# Side-chain swaps in a nanobody against a predicted ester cyclase

A proline set within a helix is the most distinctive residue of this site on a predicted ester cyclase from Neisseriaceae.

Target sequence: MTLTPNQQNVVDFYDMVFNQHKAAEAAEQYLADDYIQHNPTLADGKDGFVASVSPILAAVPTLRAEIKRVIAQDDLVVLHVHMKMHEADIGKAIVDIFRVNADGKLSEHWDVIQDIPEQAANGNGMF

Starting nanobody (VHH): QVQLQESGGGLVQAGGSLRLSCAASGQTLRLYLVGWFRQAPGKEREFVALIIPLDGTTYYADSVQGRFTISRDNAETTVYLQMNSLKPEDTAVYYCAAKDLRDTDKDNLYNYWGQGTQVTVSS

In silico complex, binder last:
């Protein structure tokens, strides 16, 4: 599958943070200097992103994220993500929305997070 | 600026349950990331459970998933660790630790630590 440059930058950022656990390096390489965070549980800005995720990544070195879908419209890129604390974890379903500026840097972020239940009303899974 | 105090540790038989408390003084934990860690003799401190404030997202170590539950009280001054189906390998000193969500210093992971509470699980 061929990704647009914006899609590729978001995917590479996400992988670098949540699969390689290189949050500081990823923020320096991919986040805009004026990065805006809308998740109320994360501190604002580039430094706020690193400060907020690093304690989680340090606590859970087995944390991994599998990107299921990449969608783009205008300057927005949307990731549909299965995040797991470890291989056997049922995990969380996440939708991340990133704005990418004219320089190809990620400048703004929103998300929603849903715990994946062990039981469901249908047999289709969450992905 | 927050001070943390653990309680609820003790001696328990394998298969039993304990509930640990991490009480804050000085201010609430409303804007604090709070985690439980443990350290057995001669081992490095390891992660047990974490709760994100505001939305209540939780994370668990593989070794405790399905047996332990992290939660907080309605006043947001106490974080609990409910430990069920305890095993001898759960024997350790348990620490609560916190990070202020508003702290943007990227080198600070967990700034506030309690003194620890001993949990001993006998066979």
């Amino acid at each position: 599958m061929t990704l647009t440059p914006n899609q590729q930058n978001v995917v590479d950022f996400y992988d670098m943070v949540f699969n390689q656990h290189k949050a500081a390096e990823a923020a320096e390489q991919y986040l805009a200097d004026d990065y805006i965070q809308h998740n109320p549980t994360l501190a604002d800005g580039k430094d706020g992103f690193v400060a907020s995720v690093s304690p989680i990544l340090a606590a859970v070195p087995t944390l991994r994220a599998e990107i299921k879908r990449v969608i783009a419209q205008d300057d927005l890129v949307v990731l549909h993500v299965h995040m797991k604390m470890h291989e056997a974890d049922i995990g969380k379903a996440i939708v991340d929305i990133f704005r990418v500026n004219a320089d190809g840097k990620l400048s703004e972020h929103w998300d929603v997070i849903q715990d994946i239940p062990e039981q469901a009303a249908n047999g289709n899974g969450m992905f | 600026q927050v001070q943390l105090q653990e309680s609820g540790g003790g001696l328990v038989q394998a298969g039993g349950s304990l509930r640990l408390s991490c009480a804050a003084s000085g201010q609430t934990l409303r804007l604090y990331l709070v985690g439980w860690f443990r350290q057995a003799p001669g081992k490095e401190r390891e992660f047990v459970a974490l709760i994100i404030p505001l939305d209540g997202t939780t994370y668990y170590a593989d070794s405790v998933q399905g047996r332990f539950t992290i939660s907080r009280d309605n006043a947001e001054t106490t974080v609990y660790l409910q430990m069920n189906s305890l095993k001898p390998e759960d024997t350790a000193v348990y620490y609560c630790a916190a990070k202020d969500l508003r702290d943007t210093d990227k080198d600070n992971l967990y700034n506030y630590w309690g003194q620890g509470t001993q949990v001993t699980v006998s066979s």

All structures here are predicted, and the binding outcomes are computed from them rather than measured. Each design is built on and compared with the template, the best design so far. Numbering is sequential along each chain, and residues belong to the binder unless marked as the target's.

## Asp105→Ile

Carrying Asp105→Ile, the binder is predicted to bind worse than the template. Either side chain at this CDR3 position only grazes target Ala51, so the contacts do not explain the loss. The swap is dropped.

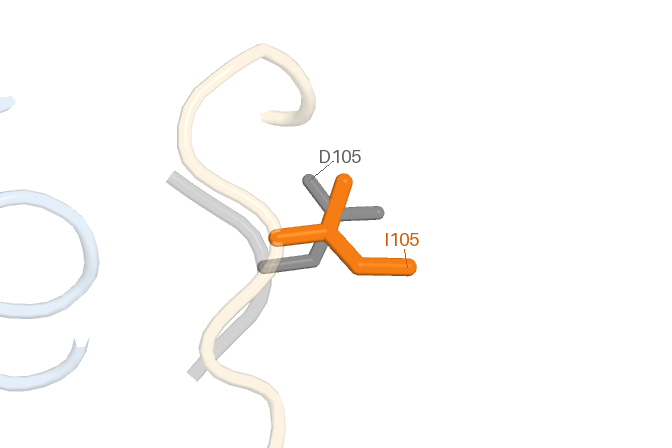
Asp105→Ile, with the old side chain gray and the new one orange; target residues, blue in close-ups, are too distant to appear here. Only one of the repeated predictions is pictured each time, with dashes for its possible hydrogen bonds; the discussion ignores those that don't recur across predictions.

## Thr58→Trp/Lys99→Trp/Leu101→Met/Leu109→Gln

Introduced together, these swaps compromise predicted affinity and are set aside. In CDR3, position 99 shifts from target Ala51 to target Pro55, position 101 shifts from target Thr41 to target Ser52, and Gln109 loses leucine's hold on the helix. Position 58 in CDR2 stays peripheral. Thr104 and Lys106 also lose contacts, suggesting a broader disturbance of CDR3.

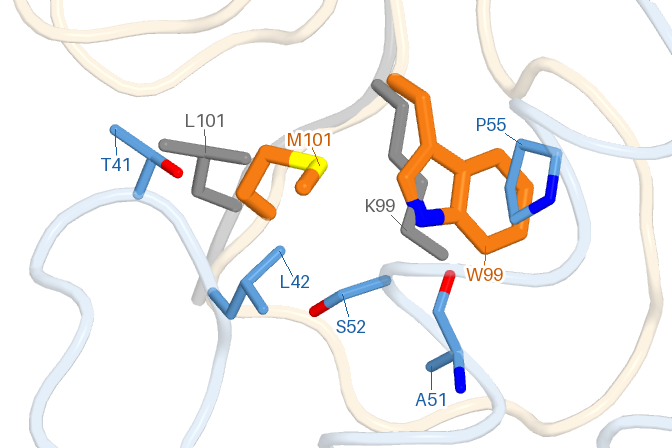
Leu101→Met/Lys99→Trp beside target Thr41, Ala51, Ser52 and Pro55.

## Lys99→Tyr

After Lys99→Tyr, the binder is expected to bind far more loosely, so lysine stays. Lys99 rests against target Ala51, whereas the variant cannot be placed reliably. A rigid ring may fit beside this helix less well than a flexible, positively charged chain.

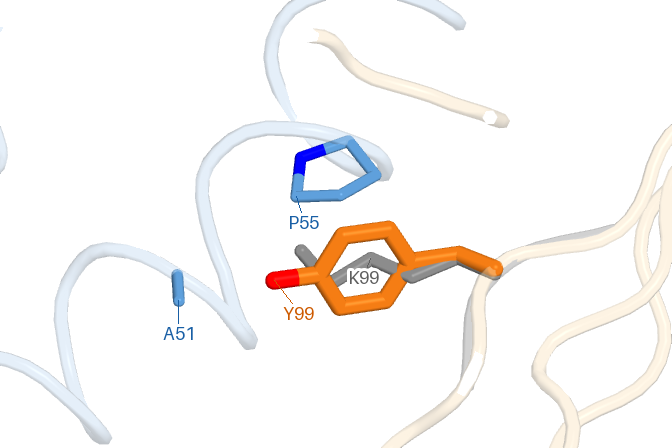
Lys99→Tyr laid onto the template's pose, with target Ala51 and Pro55.

## Leu33→Phe/Ile52→Met/Asn108→Ser/Leu109→Gly

The binder with these swaps falls far short of the template in predicted binding and is discarded. Phe33 in CDR1 reaches target Ser52 and Ile56 as well as Pro55, but Met52 in CDR2 loses target Thr41. Ser108 gives up a marginal contact, and Gly109, lacking a side chain, leaves target Ser54 and Pro55. No single cause is isolated.

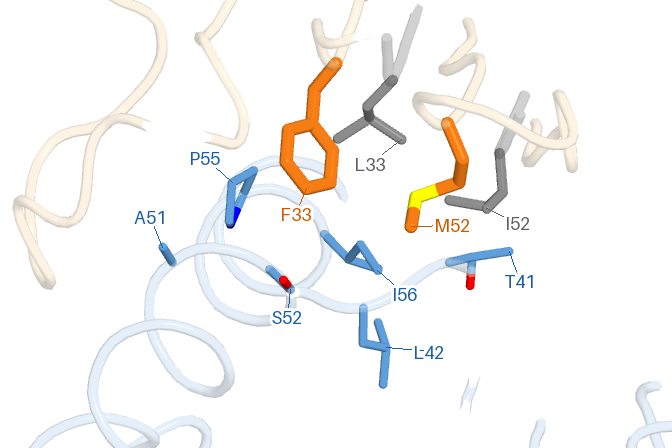
Leu33→Phe/Ile52→Met near target Thr41, Ser52, Pro55 and Ile56.

## Asp103→Leu

Our calculations indicate that Asp103→Leu disfavors complex formation, and the template stands. Like aspartate, leucine at this CDR3 position only brushes target Ala51, although Leu33 gains contact with target Ile56. The swap may add hydrophobic surface with nowhere to bury it.

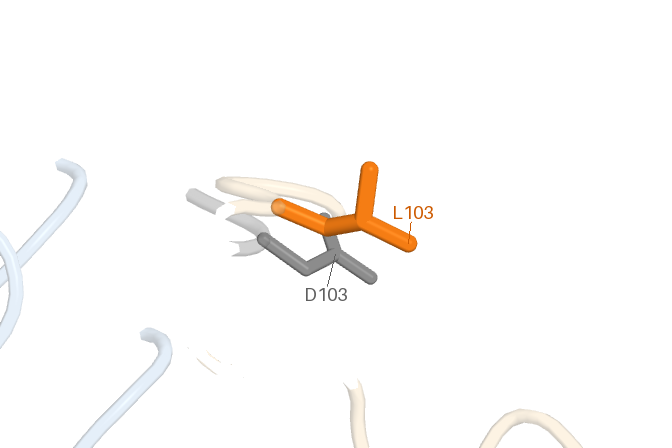
Asp103→Leu, with no target residue near enough to draw.

## Leu50→Phe/Asp103→Arg/Leu109→Met

This combination is notable because it sharply impairs modelled binding. Phe50 in CDR2 extends from target Ile56 to target Val60 and Met85, but Met109 leaves target Ser54 and Pro55, and Arg103 stays marginal. Leu33 and Ile52 also lose helix contacts, perhaps because the larger ring displaces its neighbors. None of the swaps is kept.

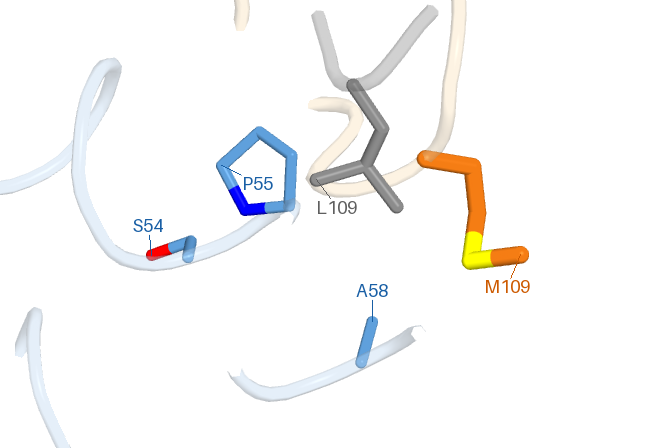
Leu109→Met beside target Ser54, Pro55 and Ala58.

## Thr104→Tyr

Carrying Thr104→Tyr, the binder is predicted to bind worse than the template, so threonine remains. Threonine in CDR3 touches target Gly48; tyrosine adds target Ala43 and Asp47, while Leu101 loses target Thr41. The ring's wider reach may come at the expense of the loop's fit.

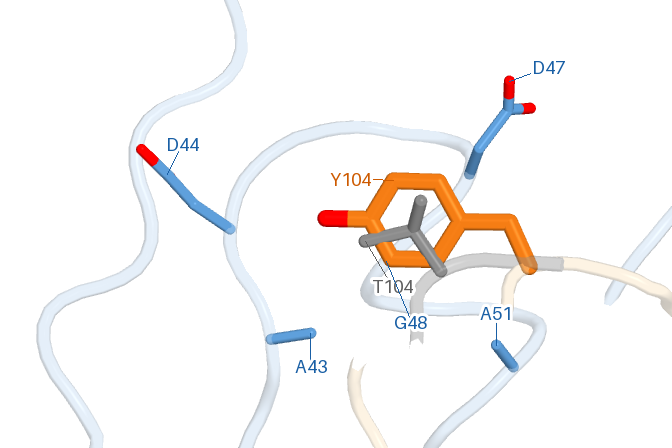
Thr104→Tyr near target Ala43, Asp47 and Gly48.

## Ile52→Val/Leu109→Phe/Tyr110→Glu

Introduced into the binder, these swaps greatly reduce computed affinity and are dropped. The shorter Val52 keeps target Thr41 but loses target Ile56, and Phe109 retains only target Pro55. Tyr110 in CDR3 lies against that proline and hydrogen-bonds to its backbone. Glutamate does neither, and its charge is probably a poor match for the nonpolar ring.

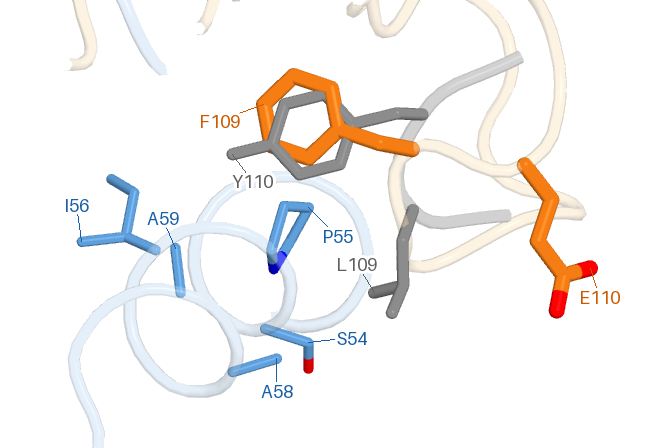
Leu109→Phe/Tyr110→Glu along target Ser54, Pro55, Ile56, Ala58 and Ala59.

## Tyr110→Ser

After Tyr110→Ser, predicted binding is far looser, and the template is unchanged. No dependable bound arrangement emerges. Serine keeps a hydroxyl but lacks the ring that covers target Pro55, suggesting that the ring matters.

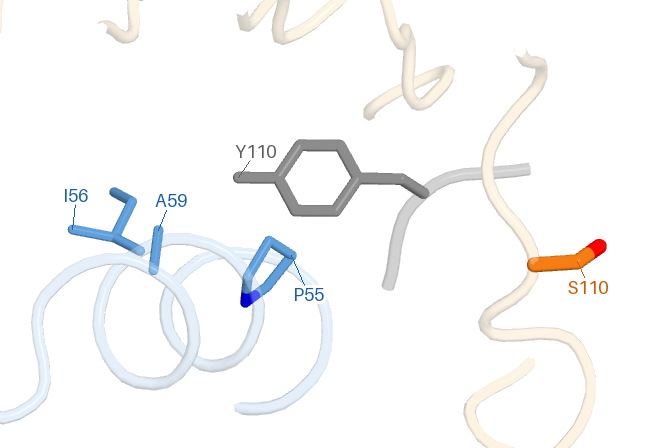
Tyr110→Ser laid onto the template's pose, with target Pro55, Ile56 and Ala59.

## Asp103→Ser

The binder with Asp103→Ser is predicted to outbind the template and replaces it. Aspartate skims target Ala51, and serine adds only glancing contacts with target Ala43 and Gly48. Removing a negative charge near target Asp47 may help, but leucine also removes it and fares worse, so small size or polarity probably counts too.

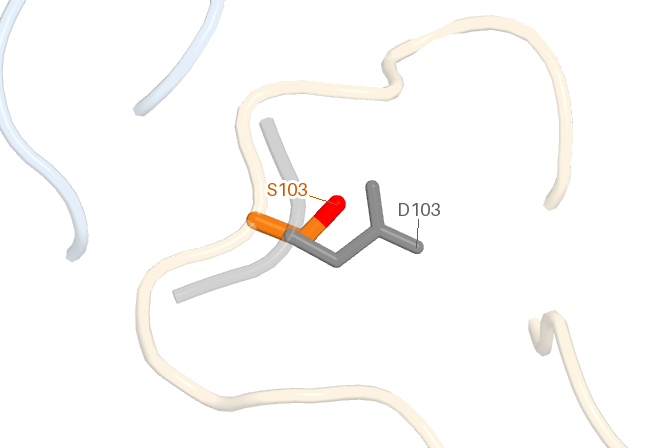
Asp103→Ser, with no target residue near enough to draw.

## Pro53→Val/Lys99→Arg/Asn108→Pro/Tyr110→Phe

Our calculations indicate that these swaps favor complex formation, and all enter the template. Arg99 stays against target Ala51, though without the backbone hydrogen bond that lysine makes in the preceding template. Phe110 covers target Pro55 as tyrosine does, suggesting that the hydroxyl is dispensable. Neither Val53 in CDR2 nor Pro108 in CDR3 makes a lasting contact here. The contacts leave the gain unexplained.

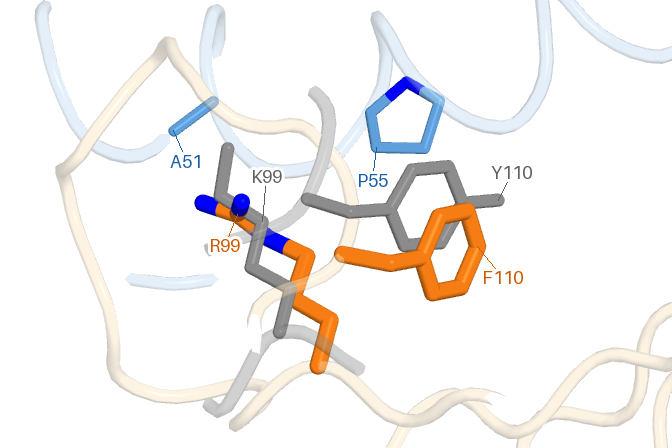
Lys99→Arg/Tyr110→Phe beside target Ala51 and Pro55.

## Asp55→Leu/Leu109→Asn/Asn111→Asp

This combination is notable because it improves modelled binding, and it becomes the template. Leu55 in CDR2 meets target Thr41 as aspartate does, but may better suit the threonine's methyl group. In CDR3, Asn109 releases target Pro55, and position 111 remains out of contact.

Elsewhere, Leu33, Phe37 and Thr57 gain target Ile56, Ala59 and Lys92, respectively, while Leu54, Tyr59 and Thr104 shed contacts. No swap can be credited alone, but leucine at 109 is evidently not essential.

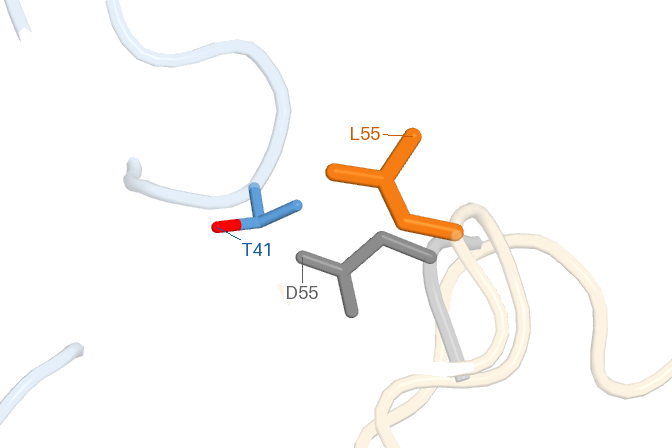
Asp55→Leu beside target Thr41.

## Leu33→Ile/Leu54→Phe/Leu101→Val

Carrying these swaps, the binder is predicted to bind far worse than the template, which stands. Ile33 nearly loses target Ile56, and Leu50 also lets go of it. Val101 keeps the backbone hydrogen bond to target Ala43 but loses target Thr41, which Phe54 in CDR2 now touches. Side chains branched close to the backbone may lack leucine's reach at 33 and 101.

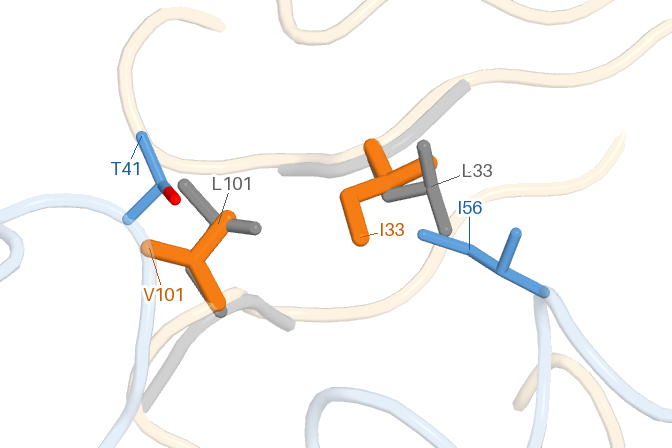
Leu101→Val/Leu33→Ile with target Thr41 and Ile56.

## Leu55→Trp/Arg102→Trp/Pro108→Ser

Introduced together, these swaps severely compromise predicted affinity and are discarded. In the template, Leu55 meets target Thr41, Arg102 in CDR3 grazes target Ala43, and Pro108 now rests on target Ser54 and Ala58. The variant's placement is uncertain, so crowding by tryptophan and loss of proline's rigidity are only possible explanations.

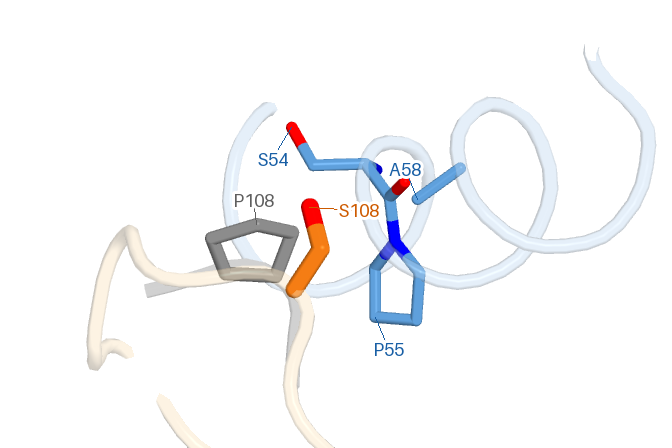
Pro108→Ser with target Ser54, Pro55 and Ala58.

## Leu54→Ile/Tyr59→Leu/Ser103→Tyr

After these swaps, the binder is expected to bind far more loosely, and none is kept. In CDR2, Ile54 loses target Pro40, while Leu59 keeps target Met85 but loses target Lys92. Tyr103 remains marginal despite its bulk. Leu33 and Leu50 both leave target Ile56, suggesting that the disruption spreads to the hydrophobic center.

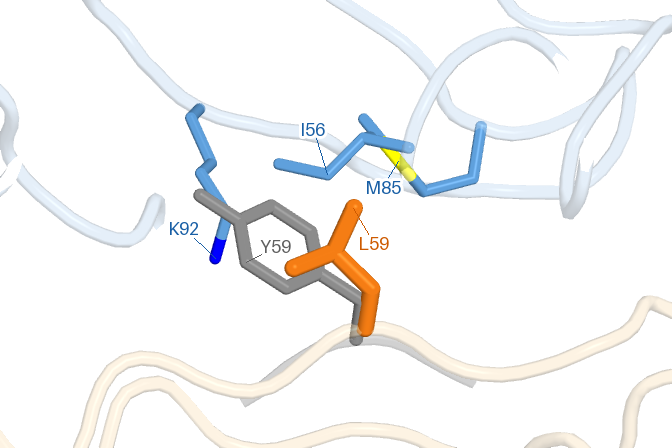
Tyr59→Leu near target Ile56, Met85 and Lys92.

## Pro53→Val/Asp55→Leu/Lys99→Arg/Asp103→Ser/Asn108→Pro/Leu109→Asn/Tyr110→Phe/Asn111→Asp

These accumulated swaps define the best design overall. It is predicted to bind far better than the starting nanobody, through a confidently modelled interface.

Final sequence: QVQLQESGGGLVQAGGSLRLSCAASGQTLRLYLVGWFRQAPGKEREFVALIIVLLGTTYYADSVQGRFTISRDNAETTVYLQMNSLKPEDTAVYYCAARDLRSTDKDPNFDYWGQGTQVTVSS

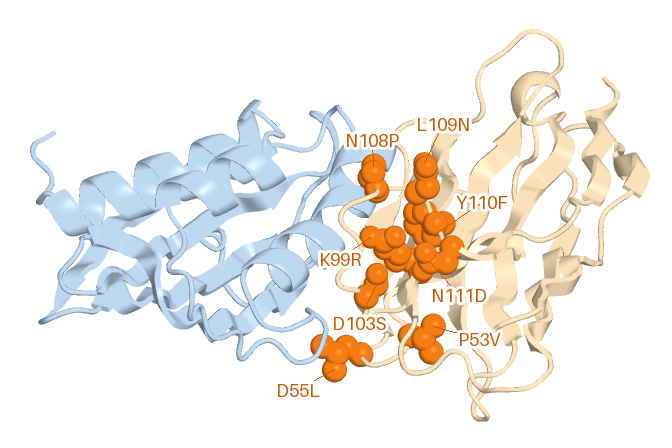
The final complex, with the target pale blue, the binder pale orange and side chains that differ from the start as orange spheres.

The predictions favor nonpolar cover for the target's Pro55 to Val60 stretch: Phe110 on target Pro55, Leu33 and Leu50 on target Ile56, Pro108 on target Ala58, and framework Phe37 and Phe47 on target Ala59. Aliphatic Ile52, Leu54, Leu55 and Leu101 cover the target's Pro40 and Thr41, while Tyr59 spans target Met85 and Lys92.

Polar contacts complete the modelled interface. Arg99 and the Leu101 backbone hydrogen-bond to the target backbone at Ala51 and Ala43, respectively. Lys106 forms a salt bridge with target Asp47, and framework Tyr60, Asp62 and Gln65 hydrogen-bond with target His86.

Single swaps give the firmest guidance: the predictions favor an aromatic ring at 110, a flexible cation at 99 and a small, neutral polar residue at 103, and they disfavor tyrosine at 104 and isoleucine at 105. Combined swaps argue more tentatively against replacing Ile52, Tyr59 or the leucines at 33, 50, 54 and 101. Extra bulk that merely touches more of the target is no assurance of better predicted binding.